The target is a GNAT family N-acetyltransferase from Betaproteobacteria.

Target sequence: MTDIKIRHSETHDVDAVRQIAAHPAVYANTLQHPFPSLEKWQTRLERAREHGVSLVAEIDGVVVGHLGLHPEPNPRRRHAAGLGMMVDAAHHGRGVGSRLLASAIDLAENWLNITRLELTVFTDNRAAIALYEKHGFRIEGESPGYALRDGVHASVYHMARLKARQ

Starting minibinder sequence: HSYRFTPEEQAALRRLLARIGPAVKQERFEKAVEEGEASEEEIKKALSYYQFLQDAQEMFIGSGASGIDPADLSELVELIESILEKAQRQ

All structures and binding outcomes described here are computed predictions, and none has been measured.

The first variant carries the swap F52I in the binder's third helix, where F52 lies against target residues R47, A48, H51 and H70. The swap is expected to hurt badly, and the starting design remains the parent sequence. Isoleucine reaches only target H51. Nearby, binder S48 loses its hydrogen bond to target E50, and binder Y49 comes away from target H51. A short, branched side chain probably cannot span the surface that the flat ring covers.

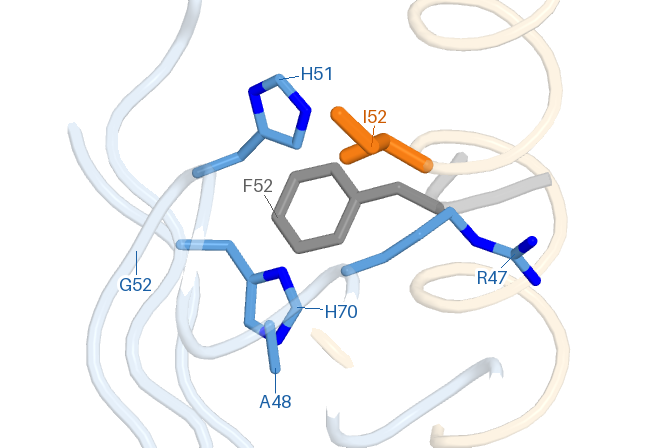
F52I, with the old side chain in gray, the new one in orange, and target residues R47, A48, H51, G52 and H70 in blue. Throughout, dashed lines are the polar contacts of just the one model drawn; only those that persist from model to model count as bonds in the text.

Farther along the helix, E58F replaces a glutamate that forms salt bridges with target K40 and R44 and backbone hydrogen bonds with target L31 and Q32. This is expected to make little difference, so the parent sequence is kept. The ring settles on target H33 and R44 in a shifted pose. Binder P22 and V24 gain contact with target P75, while binder F60 leaves target N29, T30 and L31. The new packing may roughly offset what is lost.

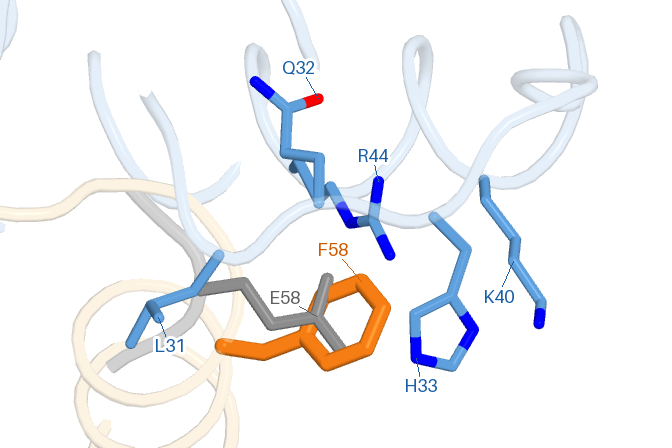
E58F beside target residues L31, Q32, H33, K40 and R44.

D55N removes the charge from a third-helix aspartate that rests on target R44 and pairs with both that arginine and target R47. Though nearly neutral in size, the swap is expected to hurt greatly, and it is discarded. Asparagine still touches target R44 but makes no salt bridges. The pose moves, and binder E58 loses its backbone bonds to target L31 and Q32. Since the two side chains are so alike in shape, the negative charge is probably what holds this part of the helix against the arginines.

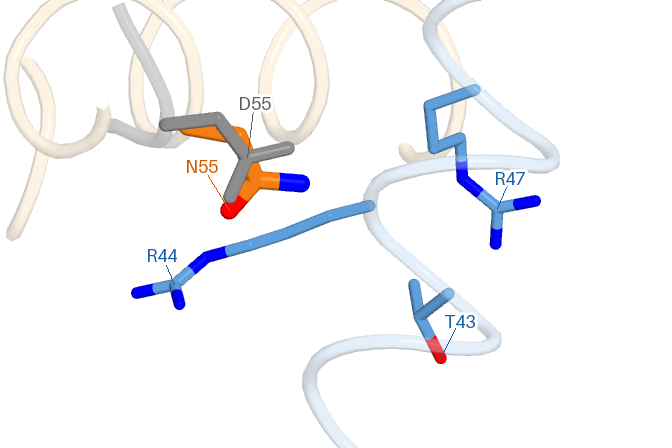
D55N with target residues T43, R44 and R47.

Another variant combines E58L with G64R. Binder E58 pairs with target K40 and R44, whereas G64, in the loop after the third helix, only grazes target E72 and E118. Together the swaps are expected to hurt, and neither is kept. Leucine retains backbone hydrogen bonding to target L31 and Q32 without the salt bridges, and arginine hardly reaches target H158. In the altered pose, binder F60 loses target L31, F122 and Y146. Lost charge pairing and disturbed loop packing could both contribute, and the cost cannot be assigned to either swap.

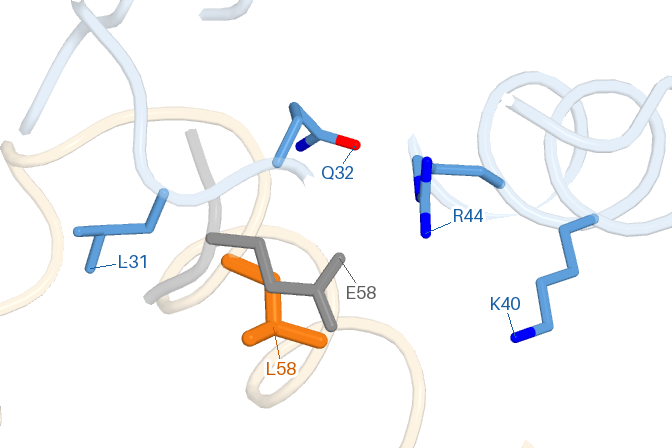
E58L near target residues L31, Q32, K40 and R44.

Y49N puts a small amide in place of a third-helix tyrosine that leans on target H51 and P73. It is expected to hurt, and tyrosine stays. Asparagine makes a hydrogen bond to target H51 but gives up the packing. A polar contact that must compete with water seems a poor exchange for a broad ring against histidine and proline.

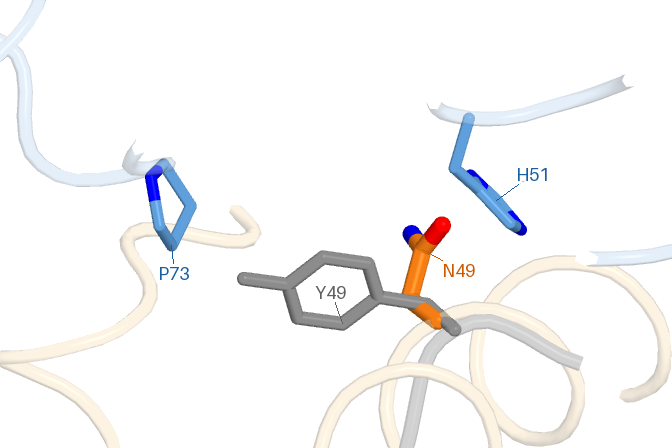
Y49N alongside target residues H51 and P73.

In the binder loop, G62 makes only glancing contact with target G82, L83, E118, L119 and T120. The swap G62R is expected to hurt and is not carried forward. Arginine lies against target H158, binder K25 gains a hydrogen bond to the backbone of target H51, and binder A56 meets target H70, while binder F60 loses target N29. These contacts do not readily explain the result. The loop may depend on glycine's small size or backbone freedom.

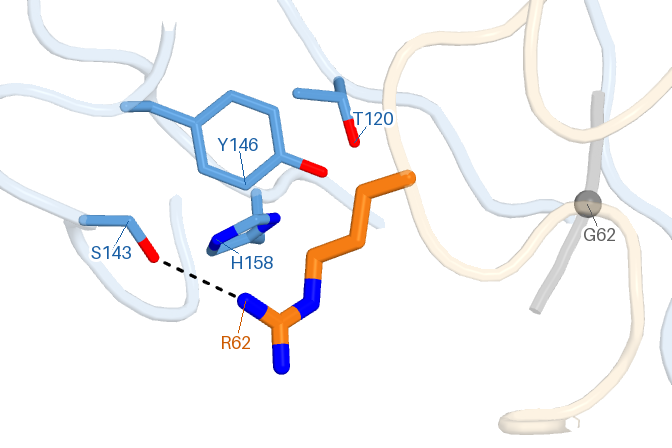
G62R, with the old binder overlaid on the new pose, near target residues T120, S143, Y146 and H158.

F52Y adds a hydroxyl to the ring that covers target R47, A48, H51 and H70. This swap is expected to help, and the variant becomes the parent sequence. Tyrosine preserves the packing and adds a hydrogen bond to target H70. The pose also shifts: binder P22 and V24 meet target P75, and V24 bonds backbone to backbone with target P73. Meanwhile binder Y49 leaves target P73, and binder F60 leaves target N29 and T30. The gain may come from the hydroxyl's bond, the new seating, or both.

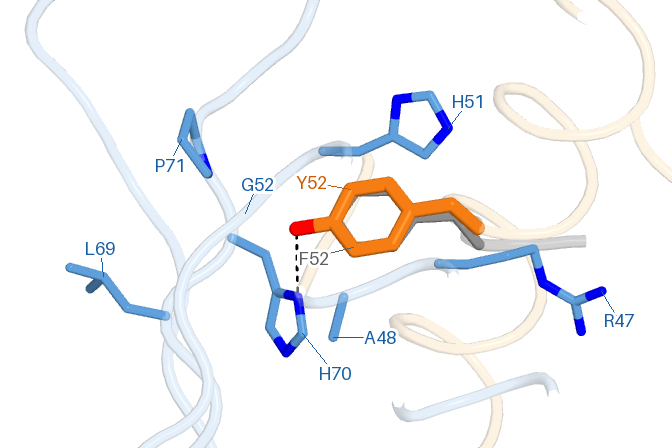
F52Y among target residues R47, A48, H51, G52, L69, H70 and P71.

V24E and I61A then alter two separate binder loops. V24 bonds to the backbone of target P73 and touches target P75. In this parent sequence, I61 sits among target T30, L31, T120, F122, Y146 and V156, the pocket that binder F60 fills in the starting design. The pair is expected to help, and both swaps enter the parent sequence. Glutamate keeps the valine's contacts and adds a salt bridge to target R78. Alanine lies on target H70, G82 and L83, close to where isoleucine began. Binder P22 gains target N74 and binder Y49 regains target P73, although binder K25 loses its bond to target H51. The added charge pair is a plausible benefit, as is a small residue that does not compete with binder F60 for the pocket, but neither swap is tested alone.

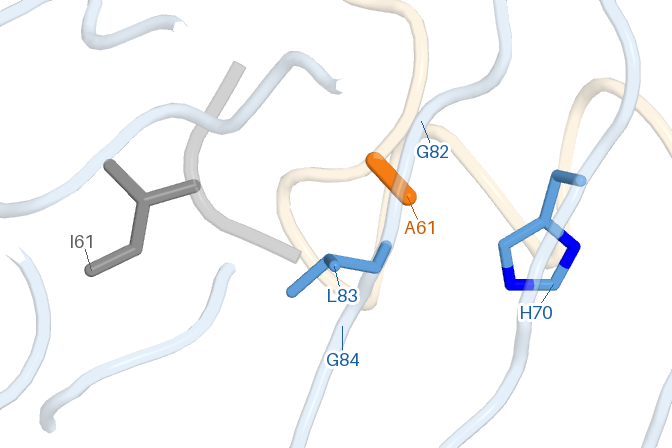
I61A, with the old binder overlaid on the new pose, beside target residues H70, G82, L83 and G84.

Y49S with Y52L removes two rings from the third helix. Binder Y49 contacts target H51 and P73, and binder Y52 covers target R47, A48, H51 and H70, hydrogen bonding to the last. The combination is expected to hurt severely and is dropped. The binder cannot be placed reliably on the target, so there are no new contacts to interpret. The earlier single swaps suggest that both positions benefit from aromatic packing around target H51.

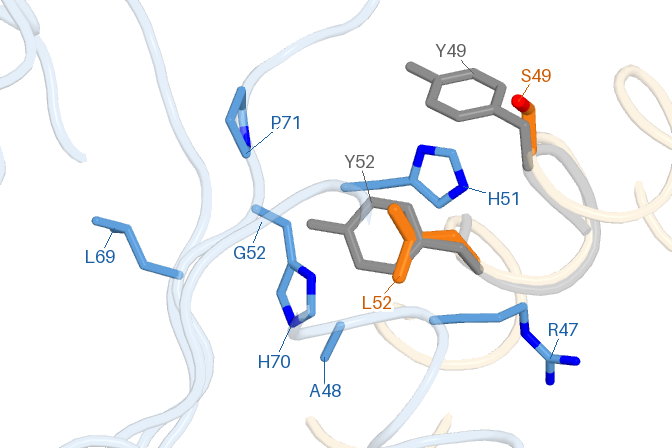
Y52L and Y49S, shown with target residues including R47, A48, H51 and H70.

The next variant pairs L53F in the third helix with S66T in the following loop. Binder L53 just brushes target P73, and binder S66 has similarly faint contact with target E72 and R77. These swaps are expected to hurt, leaving the parent sequence unchanged. Both new side chains press on target H70, and the phenylalanine also meets target P73. Binder Y52 trades its hydrogen bond with target H70 for one to the backbone of target L69, and binder E58 and A61 gain backbone bonds. Crowding around the histidine is possible, but the added contacts offer no clear account of the setback.

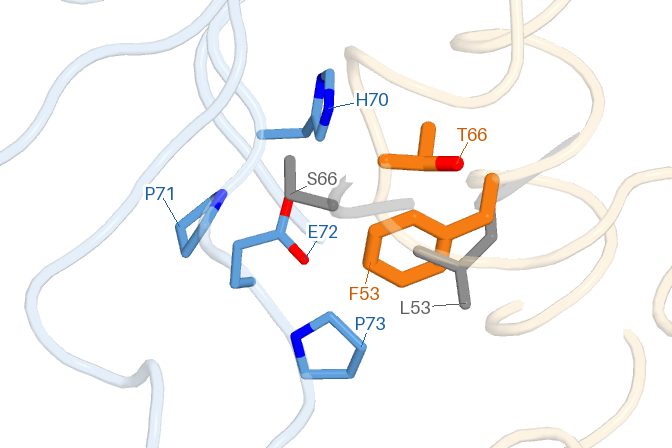
S66T and L53F, with the old binder overlaid on the new pose, by target residues H70, P71, E72 and P73.

Y52F takes away the hydroxyl that bonds to target H70, restoring the original ring in a binder that now carries E24 and A61. The reversal is expected to help, and it gives the new parent sequence. Phenylalanine covers target R47, A48, H51 and H70 as before and also touches target G52. The hydrogen bond thus appears dispensable. The contacts do not settle why the preference reverses, but the choice between these rings seems to depend on the rest of the binder, which makes an earlier swap worth revisiting after other changes.

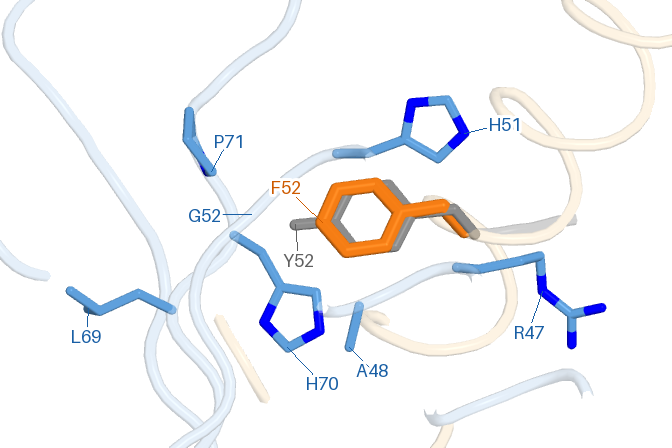
Y52F with target residues R47, A48, H51, G52, L69, H70 and P71.

Y49R and F60V come together in one variant. Binder Y49 rests on target H51 and P73. Binder F60, in the loop, now fills the pocket of target N29, T30, L31, T120, F122, Y146 and V156, with a backbone bond to T120. The two are expected to hurt a great deal, and neither is adopted. Arginine touches and hydrogen bonds to target H51 but misses target P73, while valine reaches only target T30. Binder P22, M59 and A61 lose contacts too. The vacated pocket is a likely cost, though this variant cannot separate it from the loss of the tyrosine.

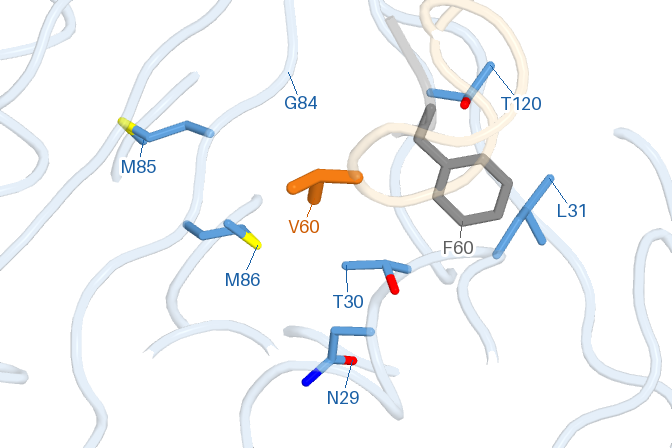
F60V amid target residues N29, T30, L31, G84, M85, M86 and T120.

F52T places a small polar residue where the binder's ring spans target R47, A48, H51, G52 and H70. Threonine is expected to hurt, so phenylalanine is retained. Of those contacts, only target R47 and H51 remain. As with isoleucine, a branched side chain seems too short to bridge from the target's helix to H70 on its strand.

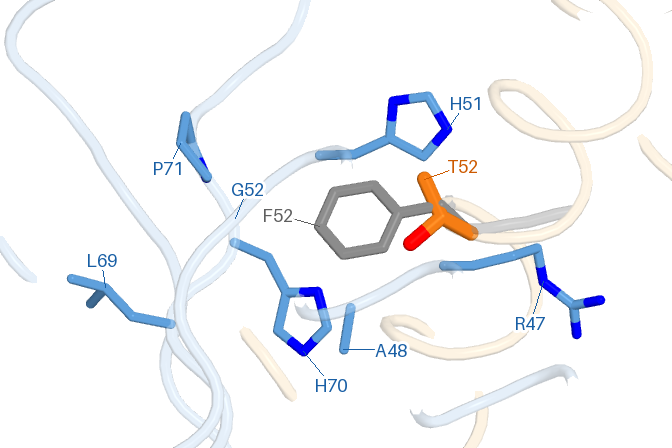
F52T facing target residues that include R47, A48, H51, G52 and H70.

K45E reverses the charge of a third-helix lysine that scarcely contacts target H51. It is expected neither to help nor to hurt appreciably, and the parent sequence keeps lysine. The glutamate ends up near the like charge of target E50. At the edge of the interface, water may screen that repulsion.

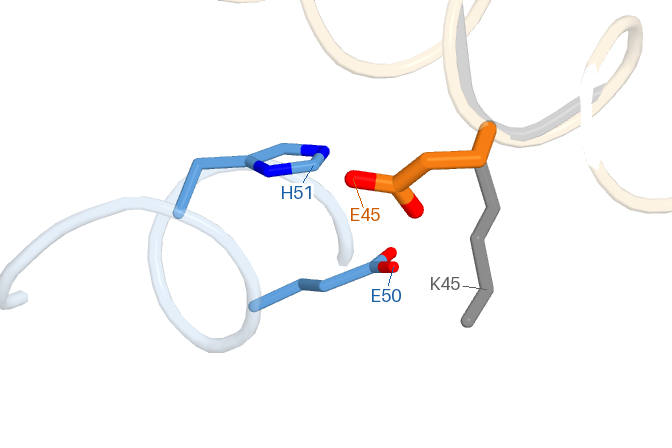
K45E next to target residues E50 and H51.

E58Y exchanges the glutamate that pairs with target K40 and R44, and bonds to the backbone of target L31, for an aromatic residue. The swap is expected to hurt and is set aside. Tyrosine only skims target L31 and Q32. Unlike the phenylalanine tried here in the starting design, it finds no substantial packing, which probably leaves the lost salt bridges uncompensated.

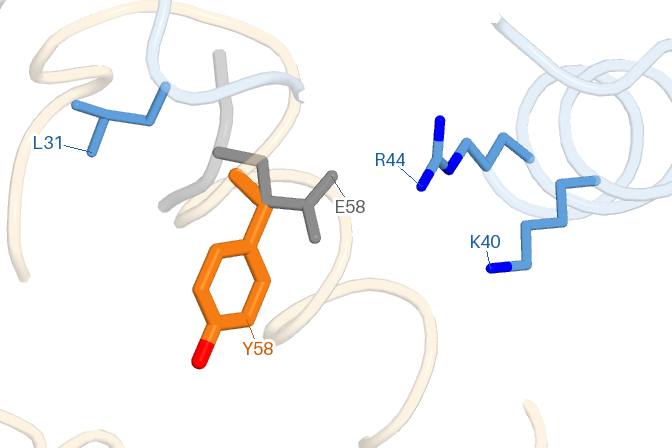
E58Y with target residues L31, K40 and R44.

F60V on its own shrinks the binder side chain lodged among target N29, T30, L31, T120, F122, Y146 and V156. It is expected to hurt, and the parent sequence stands. Valine lies on target L83 instead. Binder A61 gains a backbone bond to target T120 but leaves target H70 and G82, and binder M59 leaves target Q32. Valine appears too small to anchor the loop in the pocket. The setback is milder than when Y49R accompanies it, suggesting that the arginine swap carries a cost of its own.

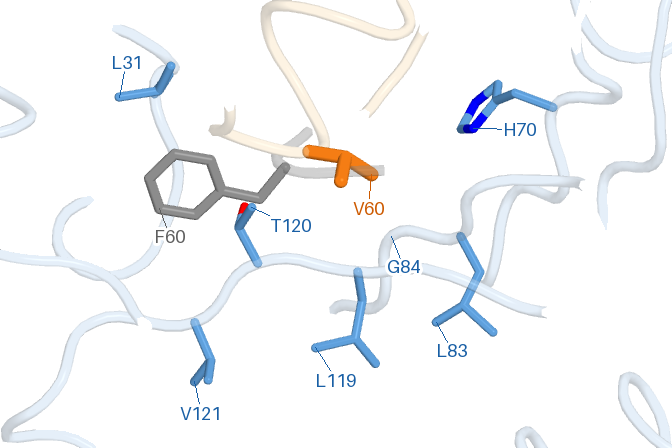
F60V near target residues L31, H70, L83, G84, L119, T120 and V121.

F60K substitutes a long, charged side chain for the same ring, which reaches target F122, Y146 and V156. Lysine is expected to hurt as well and is not kept. It touches target G82 and makes a backbone bond with target L31, while binder A61 moves off target H70, G82 and L83 onto T120. Length alone seems insufficient, probably because this partly hydrophobic pocket suits a flat ring better than a charge that must shed its water.

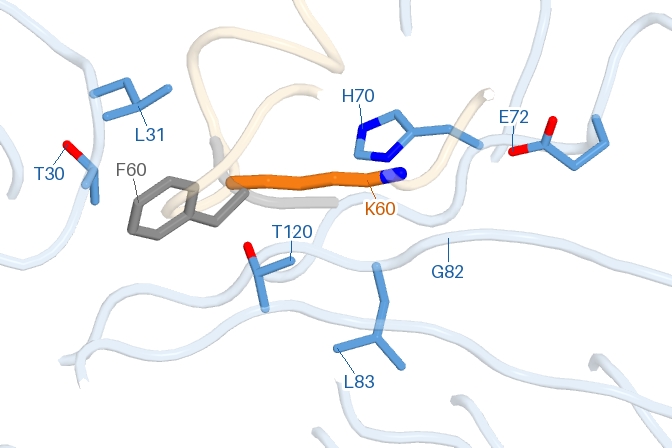
F60K among target residues T30, L31, H70, E72, G82, L83 and T120.

The best design overall is the parent sequence produced by Y52F. It differs from the start only by V24E and I61A, since position 52 has returned to phenylalanine. Together these swaps are expected to help greatly, and the interface is predicted with confidence.

Final sequence: HSYRFTPEEQAALRRLLARIGPAEKQERFEKAVEEGEASEEEIKKALSYYQFLQDAQEMFAGSGASGIDPADLSELVELIESILEKAQRQ

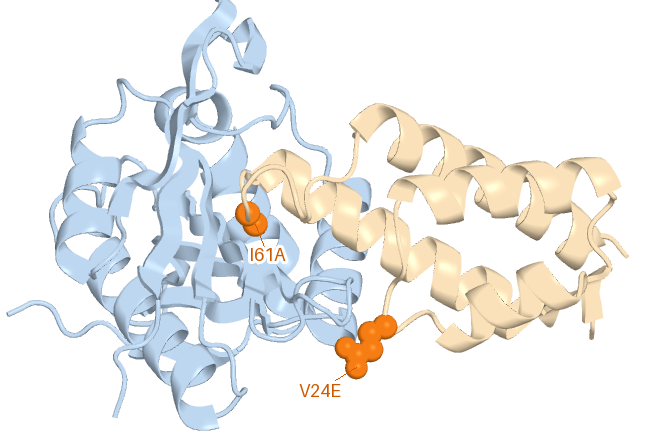
The whole final complex, with the target in pale blue, the binder in pale orange, and the side chains that differ from the start as orange spheres.

Against this target, the predictions favor a binder helix that offers both aromatic and acidic side chains. Position 52 needs a ring to span target R47, A48, H51 and H70, with phenylalanine preferred in the final setting, and tyrosine at 49 covers target H51 and P73. Aspartate at 55 pairs with target R44 and R47. Glutamate at 58 pairs with target K40 and R44, although phenylalanine is tolerated there in the starting design.

In the binder's loops, the predictions favor phenylalanine at 60 for the pocket around target L31, T120, F122, Y146 and V156, and glycine over arginine at 62. Alanine at 61 and glutamate at 24, which reaches target R78, are supported as a pair. The swaps to avoid are those that remove the rings at 49, 52 or 60, neutralize 55, or give up the salt bridges at 58 without packing in return. Added bulk at 53 and 66 together is also disfavored, even though it creates new contacts.